Design review of a minibinder against a mycobacterial ESAT-6-like protein

The target is an ESAT-6-like protein from Mycobacteriaceae.

Target sequence: MAELQVEPSELVAVSHELATVADGLRTGIASLDNDVSGLIGTGWTGTAASAYAGVWKEWHEGAAQVAAGLTRMSALLNDAAAHYTNTDSAGAGHISGSGL

Starting binder sequence: DEIIEKVRKLKELAREQKELQDELESKVKKQKDEEGSDDSDNDDDKEFFERMLRSSEKNKPRFSRVAKILDRVEKILERD

Predicted complex (target, then binder):
């Protein structure tokens, strides 16, 4: 009882942080995508531009995967927190409900 | 188990993205330095370089925060 190593409120907190970071990351990815596309569109060419474009493609795909993974992780942790709250009295005794 | 494995993979991806972002910033700064000696034809490129660097600076803290949050998640799950 007292030694539960996973607290639902802690899971909810990190879940919310993950969702917030994922949203910010998606916004930043879109902004960088616009900037990078503009730079390449202005005629930056040659071996240096090709190497940059290759690294950029890897970054863009990986960053999108990170953002999607963070969103999925947020949902998984929120679901886990709900299970702990539903299956034991930690939420009832610990949180005091209703802001008492 | 399954969630912890996903956390570790995300941490690795975020680290890789930060490394790639550092590489991209280096390439942009190198290109910007070279264009600083050029004609007016480079004004559009200079504007884009500056915007890219500004956007990159806003994204760097996000990856660092991702790593910190994922470290916390990993510790929480390992305690179970």

Every structure and every effect on binding described here comes from computation, not experiment.

1. With K6A and D80Q in the binder, predicted affinity rises over the starting design. On the first helix, K6 rests against target L76, whereas A6 only grazes target M73. At the C-terminus, Q80 settles against target V6, which D80 hardly reaches. A longer, uncharged side chain may suit that nonpolar neighbor, but neither substitution is tested alone. Both carry forward, and this variant becomes the incumbent, the best design so far.

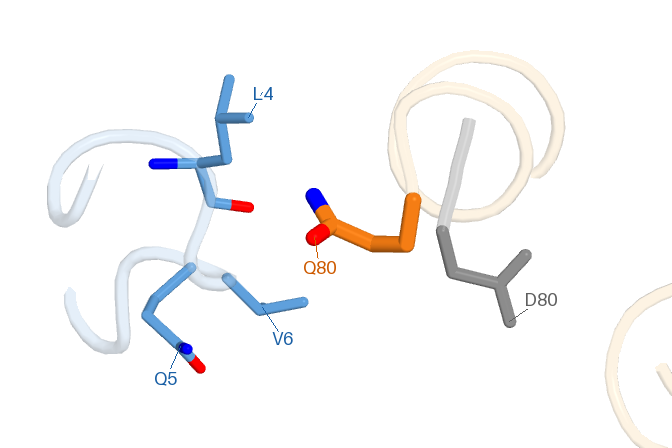
D80Q near target L4, Q5 and V6, with the old side chain gray, the new one orange and target residues blue. The close-ups each come from a single predicted structure, whose polar contacts are dashed; some don't hold up in repeat predictions, and the text doesn't count them.

2. Consider S56Y, which is expected to leave binding about the same. On the binder's second helix, S56 only brushes target L32, while the tyrosine lies against it and hydrogen-bonds to target Y52. Binder M52 loses its own contact with Y52, however, and binder I3 leaves target M73, so gains and losses may cancel. The incumbent stays.

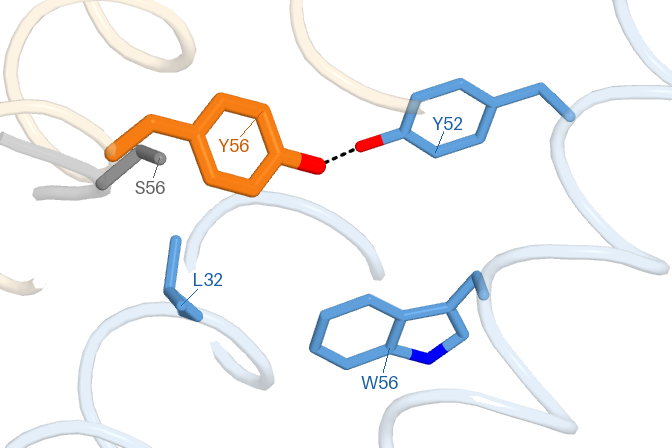
S56Y with target L32, Y52 and W56.

3. Evaluated next, R65M is predicted to bind about as strongly as the incumbent. Arginine and methionine both lie against target V21 from the second helix. That contact probably needs only a stretch of nonpolar chain, which either provides. The substitution is not kept.

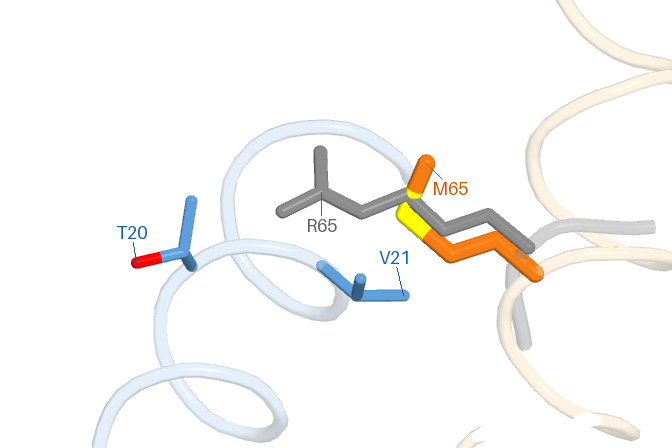
R65M beside target T20 and V21.

4. The model estimates that R51Y diminishes binding. This second-helix position sits against target D35 with either side chain, but tyrosine lacks the positive charge that lets arginine form a salt bridge there, as it does in the starting design. Binder K27 and Q31 also lose contact with target A51 and W44, while binder D45 picks up W44. Losing the charge beside an acidic residue is a plausible cause, and R51 stays.

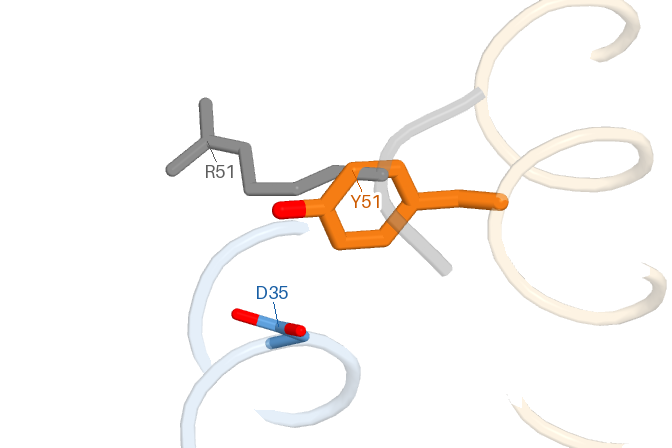
R51Y next to target D35.

5. Together, Q21T, S26E and M52Q make the binder no stronger or weaker, to a first approximation, in the prediction. On the first helix, T21 hydrogen-bonds to target W59 where Q21 leans on it, and position 26 makes no lasting contact either way. On the second, M52 nestles among target D35, V36, L39 and Y52, while Q52 exchanges all of that for a hydrogen bond to Y52. New polar bonds may offset the lost packing, though the effects cannot be separated. None is retained.

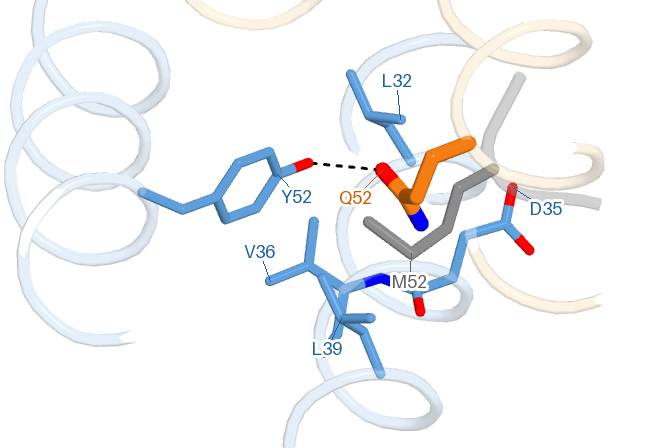
M52Q among target L32, D35, V36, L39 and Y52.

6. The variant with L20I and L24E should, by the model, bind less tightly than the incumbent. Binder L24 fits against target Y52, V55, W56 and W59, a largely aromatic patch, and E24 keeps only V55 and W56. One turn earlier, I20 holds target W59 but loses E58. Placing a carboxylate against such a nonpolar surface is likely costly, although the branched isoleucine may contribute. Both leucines stay.

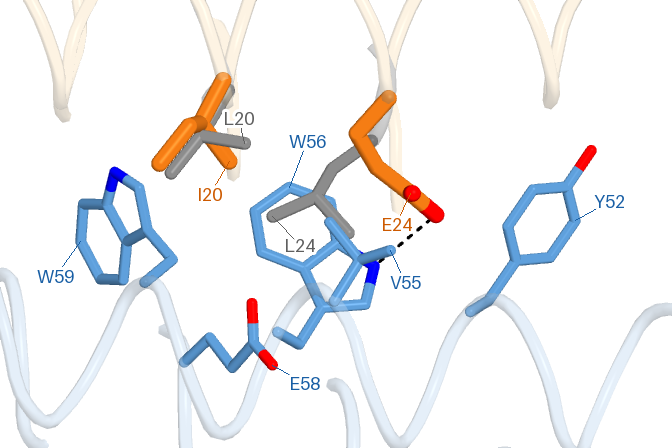
L24E and L20I facing target Y52, V55, W56, E58 and W59.

7. With M52I, predicted affinity goes up. The isoleucine keeps methionine's contacts with target D35, V36 and L39, releases Y52 and adds L32. Nearby, binder F48 gains target D35 and G38, and binder D45 gains a hydrogen bond to target T42. A compact, branched side chain may seat this part of the second helix more snugly. Since the glutamine variant holds level, the result argues for isoleucine's fit more than for a strict nonpolar requirement. M52I joins the incumbent.

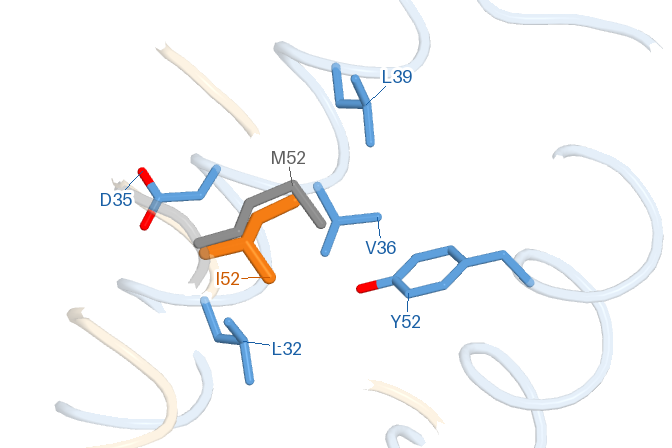
M52I with target L32, D35, V36, L39 and Y52.

8. Consider Q17I, which is expected to worsen binding. In the middle of the first helix, the isoleucine preserves the backbone hydrogen bond to target W59 and the contacts with target G62 and A63, and it adds packing against W59. The contacts therefore do not explain the decline. Glutamine's amide, which can bond to exposed target backbone, may be better suited to the site. Q17 is retained.

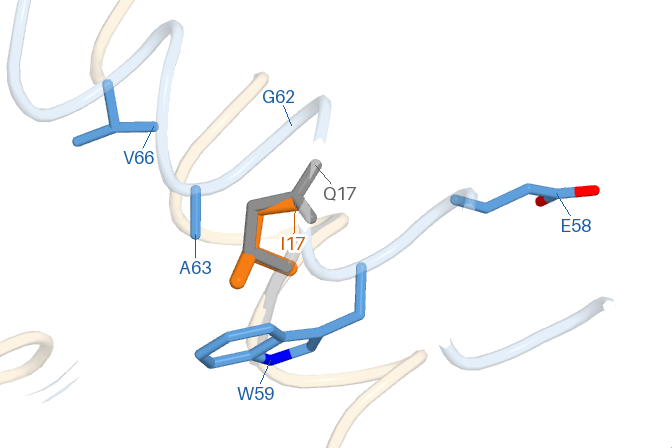
Q17I near target E58, W59, G62, A63 and V66.

9. On evaluation, F49S is predicted to bind more weakly than the incumbent. From the second helix, F49 covers target L39 and W44, whereas serine scarcely reaches L39 and misses W44. Binder F48 and S55 also slip off target D35 and L32. A small polar side chain presumably leaves this hydrophobic patch uncovered, so the phenylalanine stays.

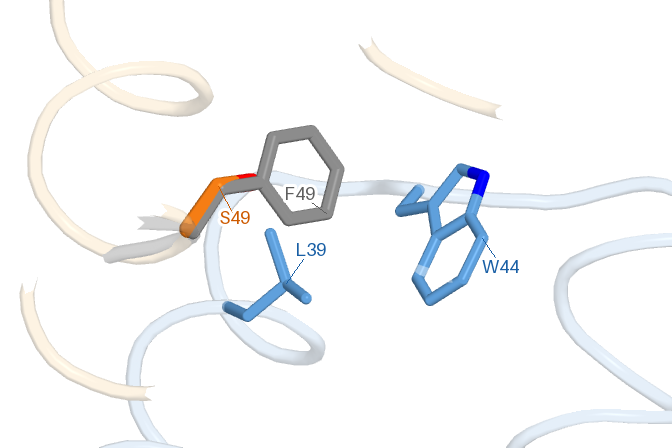
F49S beside target L39 and W44.

10. The model estimates that D44E makes little difference to binding. Both acids touch target T42 from the early part of the second helix, and neighboring binder D45 adds a contact with target L39. An extra methylene with the same charge seems to matter little here. The incumbent is unchanged.

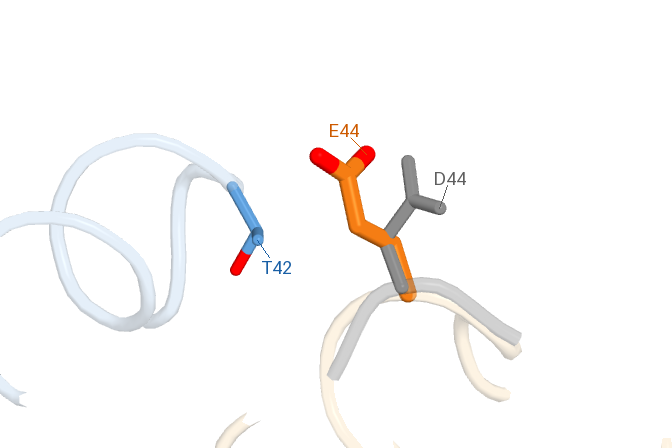
D44E next to target T42.

11. L10F with F48D makes the binder a weaker partner for the target, as modelled. On the first helix, L10 lies over target V66, G69 and L70, and the bulkier F10 trades L70 for M73. On the second, F48 spans target D35, G38, L39 and T42, while D48 keeps only L39. Replacing a broad ring with a negative charge near target D35 looks unfavorable, but the ring at position 10 could also fit poorly. Neither is kept.

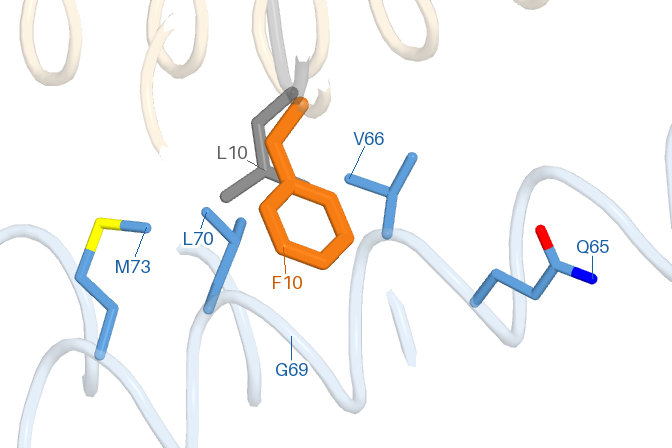
L10F against target Q65, V66, G69, L70 and M73.

12. The variant with N59M and I69L should bind about as well as the incumbent, according to the prediction. Both positions are on the second helix. M59 gives up asparagine's hydrogen bond to the backbone of target G28, stays against that glycine and reaches target W59, perhaps an even exchange. L69 meets target E17, L18 and V21, just as I69 does. The pair is not adopted.

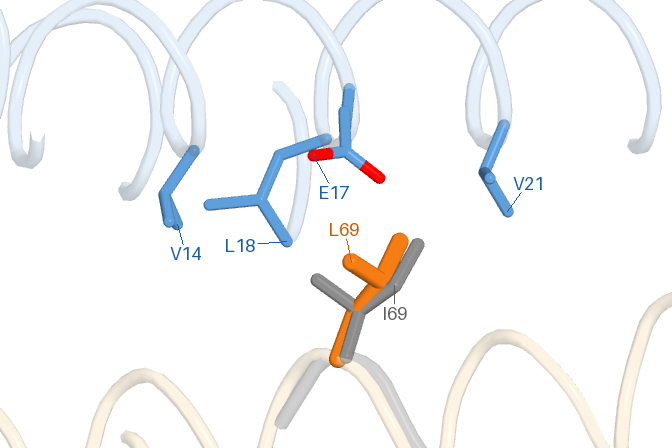
I69L with target V14, E17, L18 and V21.

13. With L10D and L20V, predicted affinity falls sharply. Binder D10 loses target V66 and L70, leaving a charge against target G69 and M73. The shorter V20 keeps target W59 but no longer reaches V55 or E58. Both substitutions thin the nonpolar face of the first helix, and stripping water from an aspartate probably adds to the cost, though their shares are unknown. The incumbent keeps both leucines.

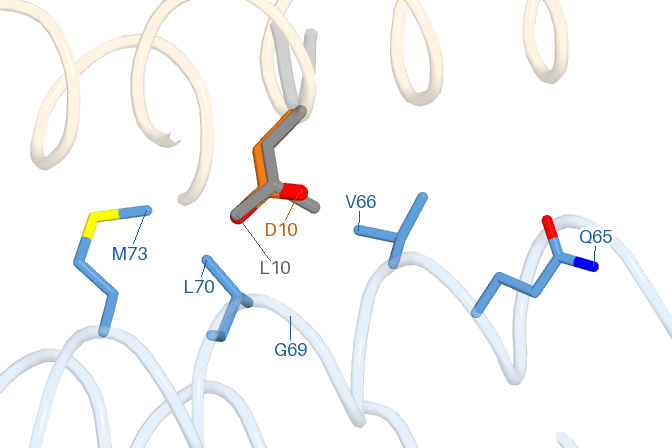
L10D facing target Q65, V66, G69, L70 and M73.

14. Consider Q17M with L24F, a pair expected to worsen binding. Binder M17 lies against target W59, G62 and A63 but lacks the backbone hydrogen bond to W59. Binder F24 keeps target Y52, V55 and W56 and reaches L32 at the expense of W59. As with isoleucine, position 17 loses its amide, and the larger ring at 24 may fit less well than leucine, so either could be responsible. Both are set aside.

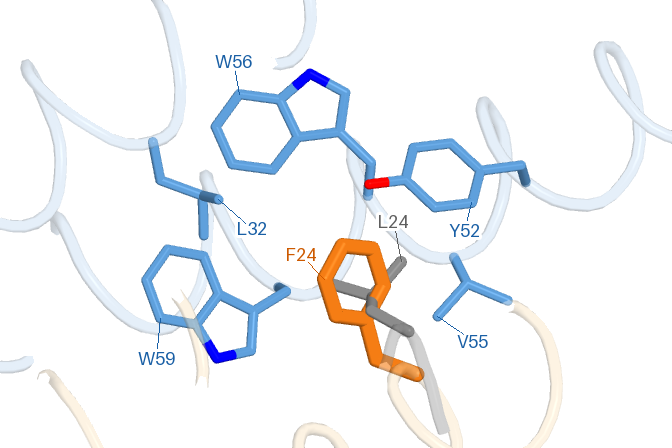
L24F among target L32, Y52, V55, W56 and W59.

15. Evaluated alone, F63L is predicted to bind more weakly than the incumbent. From the second helix, F63 bridges target L25 and W59, whereas leucine touches only L25. The side chain remains hydrophobic, which suggests that the ring's reach to the tryptophan is what counts. F63 stays.

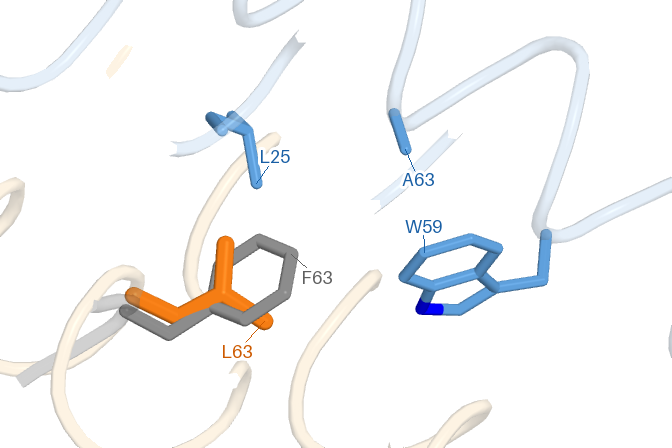
F63L near target L25, W59 and A63.

16. The model estimates that N59A with V73A diminishes binding. Binder A59 loses both the hydrogen bond and the packing at target G28. Farther along the second helix, A73 only skims target V14 and L77, which V73 meets firmly. Binder I76 and L77 gain contacts with target L11 and L77, apparently without making up the loss. Alanine is probably too small at one or both sites, and neither substitution is kept.

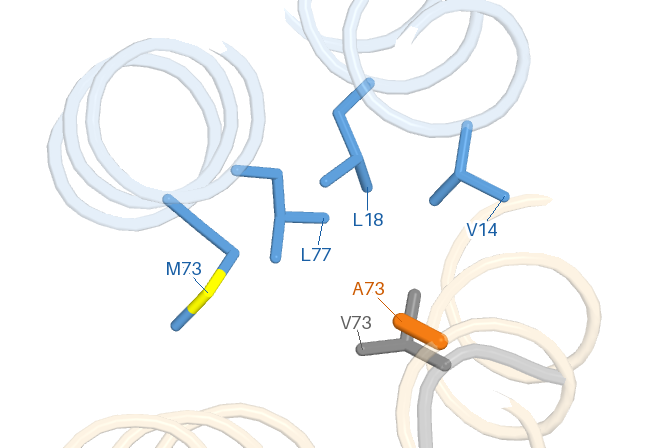
V73A with target V14, L18, M73 and L77.

17. Together, V28T, D44E and D45I make the binder a better partner for the target in the prediction. On the first helix, T28 keeps valine's contact with target Y52 and adds a hydrogen bond to it. On the second, E44 still touches target T42, while I45 exchanges aspartate's hydrogen bond to T42 for packing against target L39, T42 and W44. Binder F49 also gains target Y52, although binder L13 leaves target Q65 and V66. D44E has little effect alone, so the added hydroxyl, the wider nonpolar cover or both are the likelier sources. All three enter the incumbent.

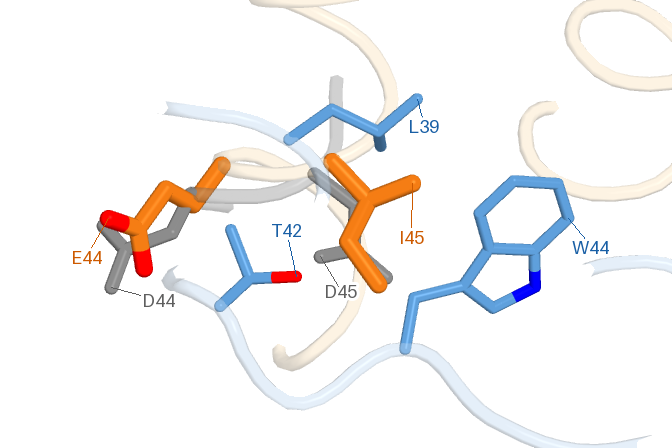
D45I and D44E beside target L39, T42 and W44.

18. The variant with I4L and I69L should, by the model, bind more tightly than the incumbent. Binder position 4 has no persistent target contact with either side chain, and L69 meets target E17, L18 and V21 as I69 does. The contacts offer no explanation. Leucine favors helices more than isoleucine does, which might help, but I69L brings no net gain when paired with N59M, and neither substitution is isolated. Both are carried forward.

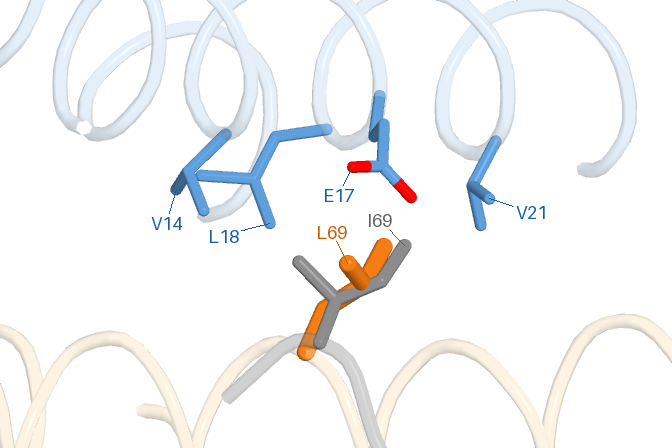
I69L against target V14, E17, L18 and V21.

Variant 18 is the best design overall, with a confidently modelled interface and predicted binding far better than at the start. It carries I4L, K6A, V28T, D44E, D45I, M52I, I69L and D80Q.

Final binder sequence: DEILEAVRKLKELAREQKELQDELESKTKKQKDEEGSDDSDNDEIKEFFERILRSSEKNKPRFSRVAKLLDRVEKILERQ

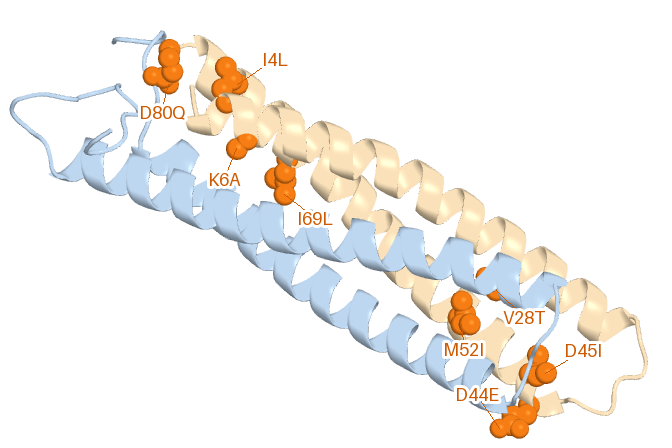
The final complex, with the target pale blue, the binder pale orange and side chains that differ from the start as orange spheres.

Against this target, the predictions favor two helices that cover a long, mostly nonpolar surface with closely fitted side chains. The clearest evidence is for aromatic rings at binder 49, over target L39 and W44, and binder 63, between target L25 and W59, along with isoleucine at binder 52, against target L32 and V36. Combined substitutions also support leucines at binder 10, 20 and 24, facing target L70, W59 and the Y52 to W56 patch. On the same less direct evidence, they favor binder F48 and I45 around target L39, and binder V73 against target V14 and L77.

The favored polar residues are those with a partner: binder Q17 at the backbone of target W59 and A63, binder R51 at target D35 and, less certainly, binder T28 at target Y52. Binder R65 and R72 also pair with target E17, and binder R79 with target E10, though the value of these salt bridges is not established. Binder positions 44, 56 and 65 tolerate the substitutions tried.

The predictions discourage acids at binder 10, 24 and 48, smaller side chains at 49, 63 and possibly 20 and 73, and nonpolar replacements for Q17. Extra bulk is no general remedy, since the variants that introduce a ring at binder 10, 24 or 51 are all predicted to bind more weakly.